Tuning a minibinder against an Aphanomyces Longin domain

The target was the CCZ1/INTU/HSP4 first Longin domain-containing protein from Aphanomyces, or possibly one domain of it.

Target sequence: MDTVSVMLCCLGCRRQSRRTSVLHAHFDGIDAVYPGTVFVCLIDSRDEIVAQKASIDSTSVHLLRPDELPNVISTLRRSVALFAGTLLQYDTTVQPRPNHVVHIKGERHLFSSYGLPDHHVLAFYTVMSSDALASWDCAAADVRLESILLDLSRLLSPT

Starting minibinder: MRRRRRRIFFYFKREAPAEVEIFRNGELIPVRERLLRRLYDDILETIDKFFLPGEDFIIIIDFLD

Co-folded model of the target and the binder:
Amino acid sequence: MDTVSVMLCCLGCRRQSRRTSVLHAHFDGIDAVYPGTVFVCLIDSRDEIVAQKASIDSTSVHLLRPDELPNVISTLRRSVALFAGTLLQYDTTVQPRPNHVVHIKGERHLFSSYGLPDHHVLAFYTVMSSDALASWDCAAADVRLESILLDLSRLLSPT
Amino acid sequence: MRRRRRRIFFYFKREAPAEVEIFRNGELIPVRERLLRRLYDDILETIDKFFLPGEDFIIIIDFLD
């Protein structure tokens, strides 16, 4: 009898809900846009991961602390918004807008996070070659994700 | 007055300069406030620790108005 070690790549099935199954399908769409994606996650208003997907072919040790990651992402997004608002003298009734988009473009990696309704955040982390990053354009990237972002926004809006 | 999407680029280097440099319409705007330096250092430390260790990076933020 063959003994097979089954490594469960949890594709959003951690909480067996219908909402989680719908979210998992949209995460497959993100992988199609960004094949080098290490993980995708949806973070709720309490800084908890409500759905996630990790790629088997990619590893990044510095992102393997899921209990810290939502708070780090939320704090970073807030700090970047405050930094930008202060420098540009948004006369400070600057509220960090929960729906803002933050991209962090490095030399070999891309991190993207999209604000969604009800204080949710879609975040993903992608390994990319230098050539792919040199040709990467944030406006074009946002367009490629637009249908997924709209579907998620509709799913997360309370009405 | 309604503004469309505003996209802002911040270039972060691993060795933080003595002052943060901002370019607006091609003009260098020096930043001297201690709060802004602290935010710069905190952002750089966070990204270096959790997201892009050892990489220079650009932050792109888009305020969706």
């Amino acid at each position: 009898m063959d003994t097979v070690s089954v490594m469960l790549c949890c594709l959003g099935c951690r909480r067996q809900s219908r909402r989680t199954s719908v979210l998992h399908a949209h995460f497959d769409g993100i992988d199609a846009v960004y094949p080098g994606t290490v993980f995708v996650c949806l973070i709720d208003s309490r800084d908890e991961i409500v759905a996630q997907k990790a790629s088997i072919d990619s590893t990044s040790v510095h992102l393997l602390r899921p209990d810290e990651l939502p708070n780090v992402i939320s704090t970073l997004r807030r700090s970047v918004a405050l930094f930008a608002g202060t420098l540009l003298q948004y006369d400070t009734t600057v509220q960090p807008r929960p729906n803002h988009v933050v991209h962090i473009k490095g030399e070999r990696h891309l991190f993207s996070s999209y604000g969604l309704p009800d204080h949710h955040v879609l975040a993903f982390y992608t390994v990319m070659s230098s050539d792919a990053l040199a040709s990467w354009d944030c406006a074009a990237a946002d367009v490629r994700l637009e249908s997924i972002l709209l579907d998620l926004s509709r799913l997360l809006s309370p009405t | 007055m309604r503004r469309r999407r505003r996209r802002i680029f911040f270039y972060f280097k691993r060795e933080a300069p003595a002052e943060v440099e901002i370019f607006r319409n091609g003009e260098l705007i020096p930043v001297r406030e201690r709060l802004l330096r602290r935010l710069y250092d905190d952002i750089l430390e966070t990204i270096d620790k959790f997201f892009l260790p050892g990489e220079d990076f650009i932050i792109i933020i888009d305020f969706l108005d």

All structures and binding outcomes here are computational predictions, and none has been measured.

Upon the binder substitutions F51T+I60H, the complex was predicted to form less readily. In the starting design, loop residue F51 lay against the target's V72, I73, L76 and F111, whereas the small, polar threonine only grazed the surface. Histidine at 60, in the binder's third strand, kept the backbone hydrogen bond to target H103 and the packing on H103, W136 and C138. The lost hydrophobic contact was the more visible change, but either substitution could have been responsible. The starting design remained the current lead.

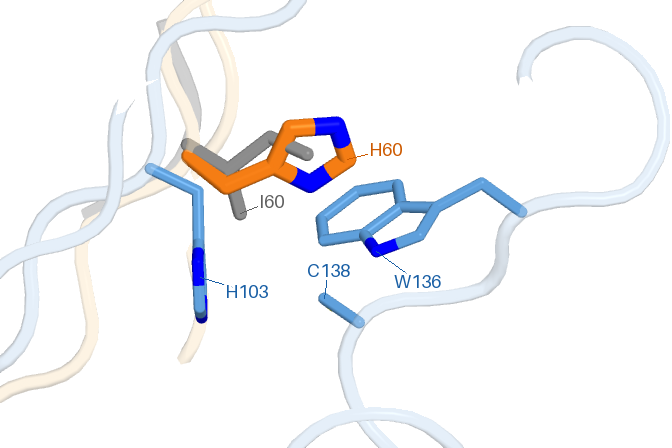
I60H beside target H103, W136 and C138, with the old side chain in gray, the new one in orange and target residues in blue. Each close-up shows one of several predicted models, with close polar atoms joined by dashes; the text follows the consensus of the predictions, so the two can differ.

Variant R6F had higher predicted affinity than the current lead. Arginine at this first-strand position had hydrogen-bonded to target Y90 and rested against it. Phenylalanine instead settled against target L87, D91 and V94, and the binder shifted. Its R5 gained a salt bridge to target D91 and a hydrogen bond to T93, while its R24 also reached D91. The gain plausibly came from both the ring's nonpolar packing and the new polar contacts around it. R6F was carried forward.

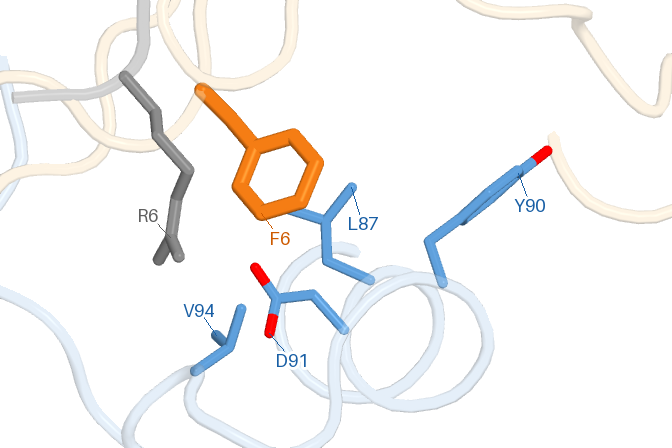
R6F with target L87, Y90, D91 and V94.

The T46V+K49M+I61L variant's predicted binding paralleled that of the current lead. In the binder's helix, position 46 traded target V72 for T75 while keeping L76, and methionine at 49 reached target N71, V72 and T75, where lysine had made little contact. In the third strand, position 61 moved from target V102 to V80 and F83. This reshuffled packing brought no net advantage, and none of it was kept.

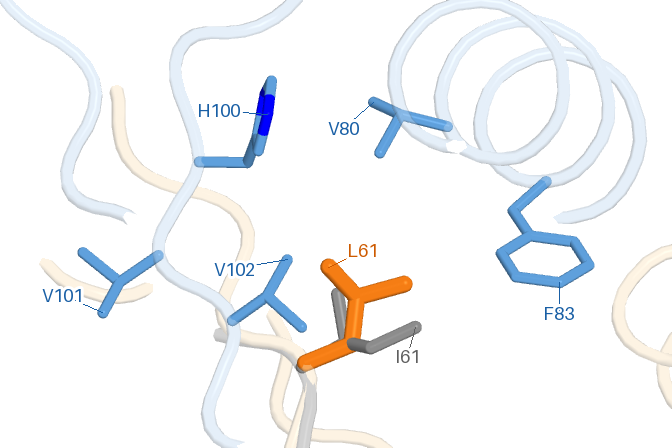
I61L with target V80, F83, H100, V101 and V102.

D62I, when placed in the current lead, shifted predicted binding unfavorably and was dropped. The third-strand aspartate sat near the target's D142, so removing its charge might have been expected to help. Isoleucine even added packing on target V101 while preserving the backbone hydrogen bond there. Elsewhere, however, binder R5 lost its salt bridge to target D91, and binder I60 lost touch with target C138. The local contacts did not explain the result, and the cost may have been indirect.

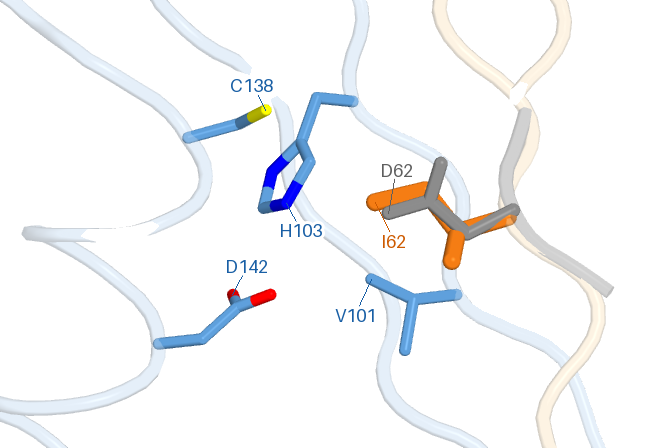
D62I with target V101, H103, C138 and D142.

K49P+L52D had no appreciable effect on predicted binding. Aspartate gave loop position 52, previously without a steady partner, a salt bridge to target R108. Proline at 49, a residue that tends to disrupt helices, made no lasting contact, and binder F50 slipped off target I104. An exposed salt bridge competes with water and may have been worth little, or the losses may have offset it. The current lead stayed.

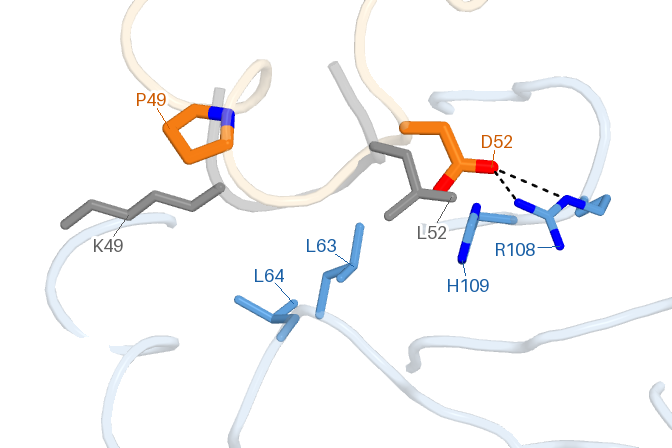
L52D and K49P with target L63, L64, R108 and H109.

For R2V+F50Y, the predicted change in binding pointed neither up nor down. Valine at 2 gave up a contact with target N99. Binder F50, at the end of the helix, had nestled among target L64, V72, I104 and F111, with a backbone hydrogen bond to Y125. Tyrosine touched L64, E68 and V72 instead, perhaps because its hydroxyl suited a more polar setting. A new salt bridge from binder R4 to target D142 may have compensated. Neither substitution was adopted.

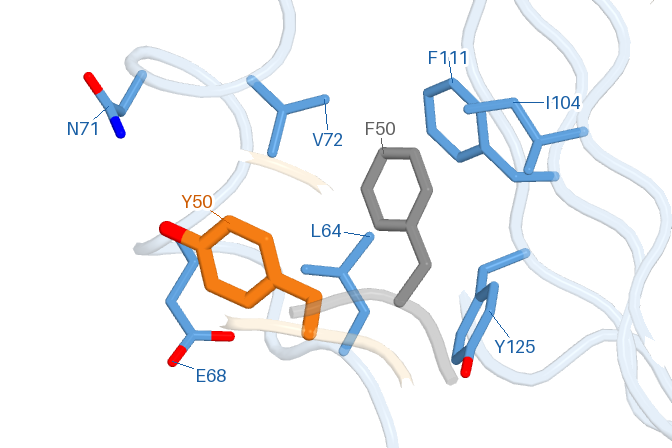
F50Y with target L64, E68, N71, V72, I104, F111 and Y125.

With I8T+Y11V+D62S, the modelled complex formed less readily. In the first strand, position 8 went from target F83 to L87, and position 11 had no stable contact either way. Serine at 62 kept the backbone bond to target V101. Meanwhile, binder R5 let go of target D91 and T93, and binder F6 left target L87. The cause could not be isolated, but this was another setback involving the removal of binder D62. The variant was discarded.

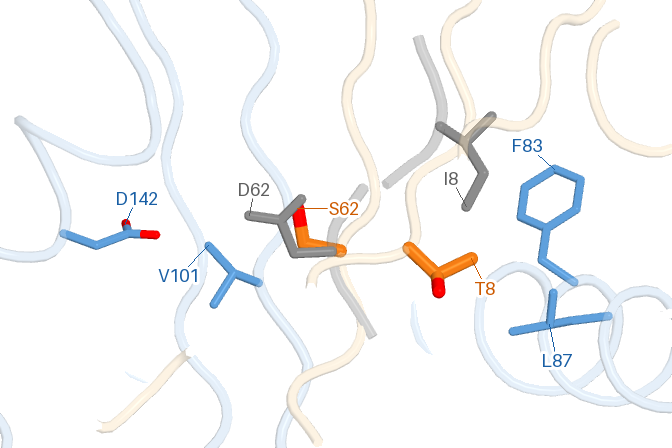
D62S and I8T with target F83, L87, V101 and D142.

Variant F6E+T46Q+F50M was similar to the current lead in predicted affinity. Glutamate at 6 retained only target V94, glutamine at 46 lay on T75 and L76, and methionine at 50 kept just V72 and F111. The binder repositioned, losing the salt bridge from its R5 to target D91 but bringing its I8 against target A84 and L88. That alternative fit apparently made up for losing two aromatic rings, so neither the rings nor the bridge looked indispensable. The current lead was retained.

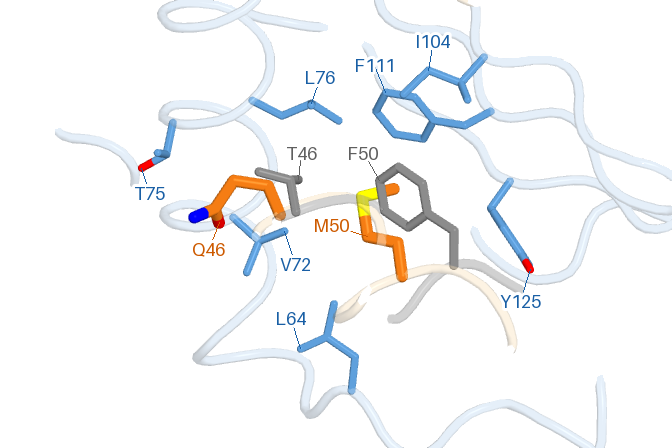
F50M and T46Q with target L64, V72, T75, L76, I104, F111 and Y125.

The R14K variant's computed binding matched the current lead's. Neither side chain at this loop position held a contact with the target, and the positive charge was preserved, so there was little to gain or lose. Arginine stayed.

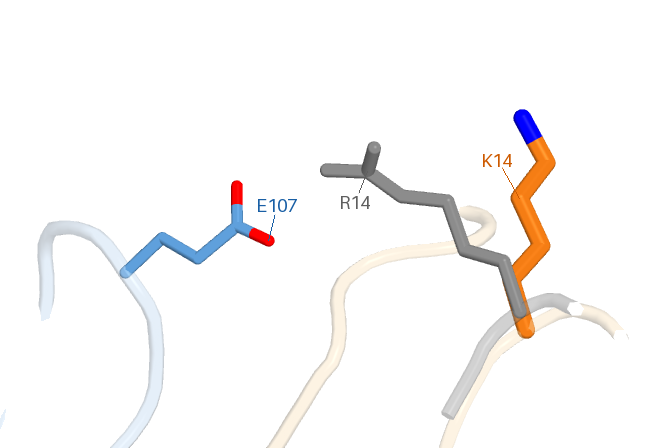
R14K with target E107.

Placing V31I+F51E in the current lead left predicted binding where it was. Loop position 31 lost only a faint contact with target Y90. Binder F51, which in this design lay along target I104, K105, G106 and H109, became a glutamate that merely brushed target H62. Binder D42 picked up a hydrogen bond to target S79. The ring at 51 thus seemed dispensable in this arrangement, though the pair was not kept.

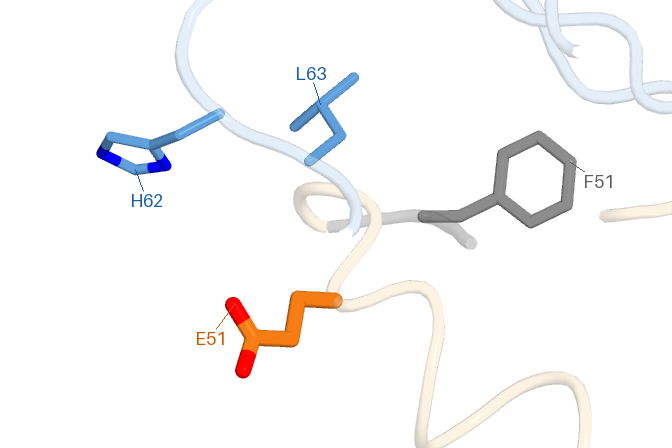
F51E with target H62 and L63, the old binder laid onto the new pose.

R32S+T46M made no real difference to predicted binding. Loop position 32 skimmed target Y90 before and after. Methionine at 46 lay on target T75 and L76 in place of V72 and L76, just as valine and glutamine had, suggesting that this spot accepted quite varied side chains. The current lead was unchanged.

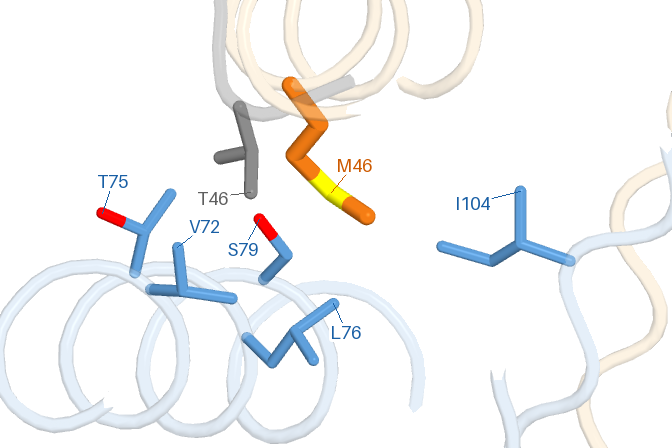
T46M with target V72, T75, L76, S79 and I104.

For F6I+I22K+L39A, the predicted direction of binding was downward. Isoleucine at 6 lost the ring's contacts with target L87, D91 and V94, and lysine at 22, in the second strand, found no partner. Helix position 39 still touched target L82 and F83, but with only a methyl group. The binder moved, and its R5 and R24 both left target D91. Thinner packing and lost polar contacts together were a plausible cause, with no single substitution clearly to blame. All were set aside.

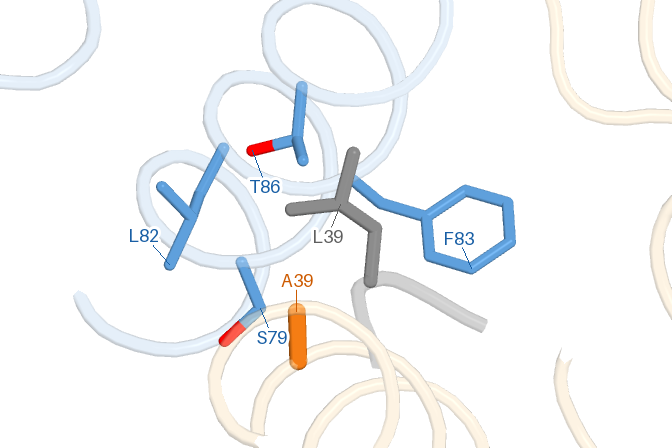
L39A with target S79, L82, F83 and T86.

After D56H+L64Y, the complex was expected to form about as readily as before. Histidine at loop position 56 replaced a like-charge approach to target E107 with an extra hydrogen bond. Tyrosine at binder position 64 kept the backbone bond to target N99 while its side chain turned to V101. The preserved backbone bonds may have mattered more than either side chain. Neither change was carried forward.

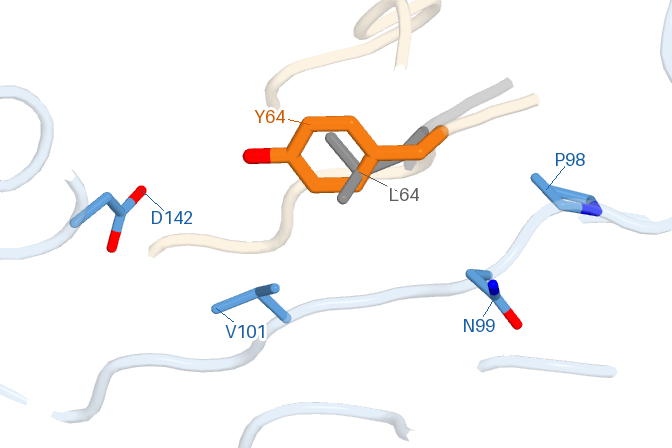
L64Y with target P98, N99, V101 and D142.

Variant L35S+D56I showed about the same predicted affinity as the current lead, which stayed in place. Serine at helix position 35 still touched target T86. Isoleucine at 56 rested against target E107, removing the charge repulsion but also the backbone hydrogen bond. As with histidine, relieving that repulsion brought no evident reward.

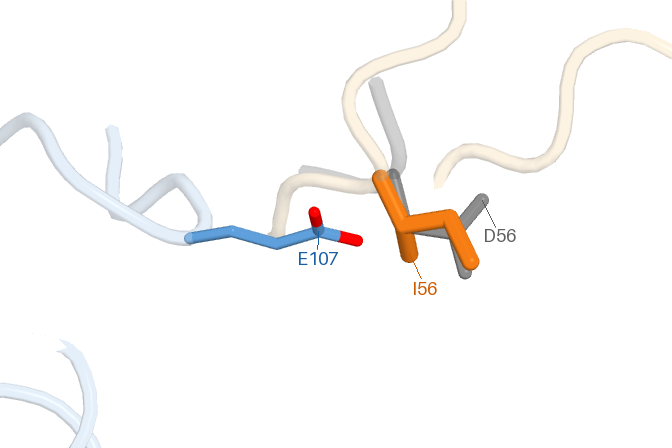
D56I with target E107.

The F51L+I58T+I59V variant's predicted binding outperformed the current lead's. Leucine at 51 gave up the contacts along target I104, K105, G106 and H109 and only grazed L63. In the third strand, T58 kept the backbone bond to target K105, and V59 stayed on I104. Both are beta-branched and well suited to a strand. The new contacts appeared elsewhere, with binder R32 and L35 reaching target Y90 and binder D42 hydrogen-bonding to target S79. The smaller side chains may have let the helix seat better, though their own contacts did not explain the gain. All three were carried forward.

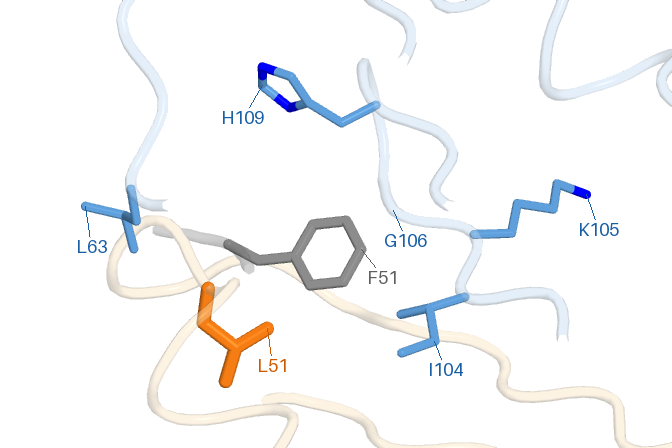
F51L with target L63, I104, K105, G106 and H109.

I22V+T46I, when added to the current lead, shifted predicted binding favorably. Valine at 22 gave up only a marginal contact with target Y90. Isoleucine at 46 covered target T75 as well as L76. Nearby, binder D42 also reached T75, and binder K49 formed a backbone hydrogen bond with target L64 and a salt bridge with E68. Other residues at 46 had touched T75 without benefit in earlier backgrounds, so the firmer hold at this end of the helix may have mattered more. The effects were not separated, and the pair was adopted together.

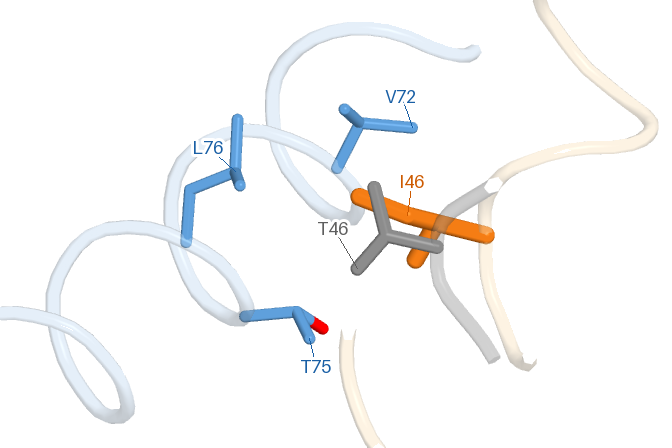
T46I with target V72, T75 and L76.

P30E+L39F+V59F left modelled binding essentially unchanged. Loop position 30 remained at the fringe of target Y90. Phenylalanine at 39 added target V80 to S79 and F83, and phenylalanine at 59 added L76 and V102 to I104. However, binder D42, F50 and L52 each lost a contact, so the larger rings may simply have displaced packing elsewhere. The current lead stood.

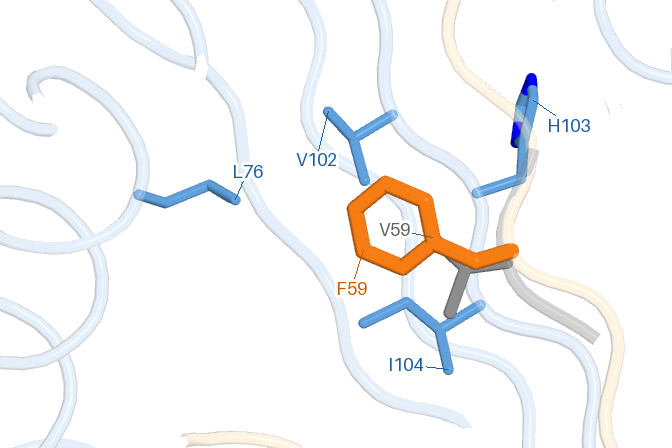
V59F with target L76, V102, H103 and I104.

For L35F, predicted binding moved in neither direction. Leucine had touched target T86 and Y90, whereas phenylalanine touched Q89 and Y90. It looked like an even exchange at the edge of the interface, and leucine was kept.

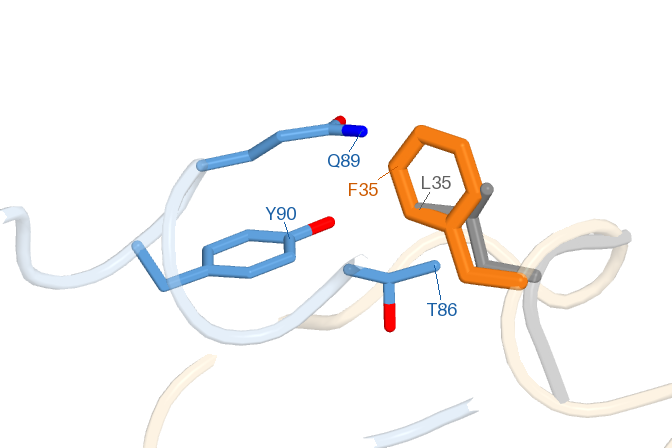
L35F with target T86, Q89 and Y90.

Upon I46F+F63L, the complex was predicted to form as readily as with the current lead. Phenylalanine at 46 reached target V72, I73, L76, I104 and F111, but binder K49 lost its backbone bond to target L64. In the third strand, F63 had been surrounded by target V80, F83, A84, L87 and P98, while leucine touched only A84 and H100. Gains at one hydrophobic site may have cancelled losses at the other. The pair was not retained.

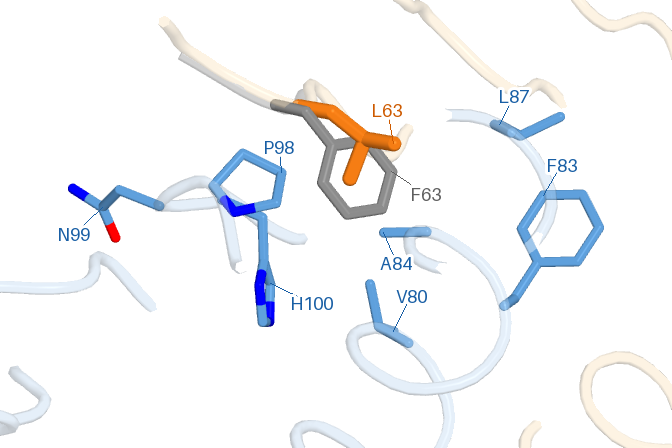
F63L with target V80, F83, A84, L87, P98, N99 and H100.

The best design overall was R6F+I22V+T46I+F51L+I58T+I59V. It was predicted to bind far better than the starting design, and its interface was modelled with confidence.

Final minibinder: MRRRRFRIFFYFKREAPAEVEVFRNGELIPVRERLLRRLYDDILEIIDKFLLPGEDFTVIIDFLD

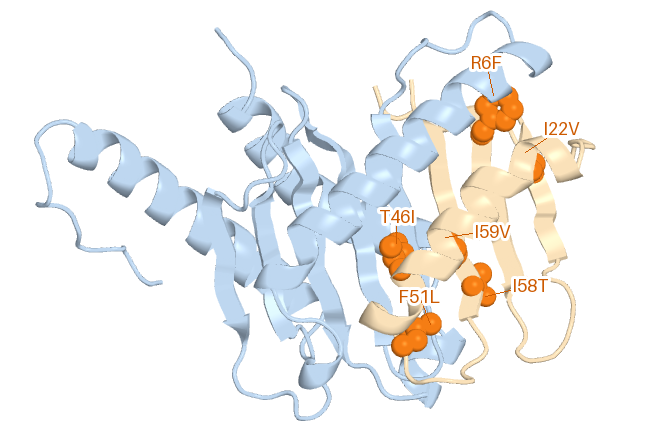
The whole final complex, with the target in pale blue, the binder in pale orange and the side chains that differ from the start as orange spheres.

For this target, the predictions favor a binder that pairs a strand with the target's edge and covers the neighboring hydrophobic surface. Binder positions 58, 60, 62 and 64 made backbone hydrogen bonds to target K105, H103, V101 and N99, which calls for strand-friendly residues. Nonpolar side chains at 59, 61 and 63 lay on target I104, V102 and the patch around F83. Along the binder helix, medium-sized hydrophobic residues at 35, 36, 39, 46 and 47, with a phenylalanine at 50, supplied most of the packing. Binder D42 and K49 added polar links to target S79 and E68. At the other end, the predictions favor phenylalanine at binder position 6, the only improvement traced to a single substitution, with R5 and R24 beside target D91.

They argue against replacing binder D62, despite its like-charged neighbor, and against changes that loosen the contacts around target L87 and D91 without making up for them. Position 51 did not need an aromatic ring once F6 was in place. Extra bulk at 35, 39, 46 or 59, and better charge matching to target E107 and R108, brought no predicted gain in the variants tried.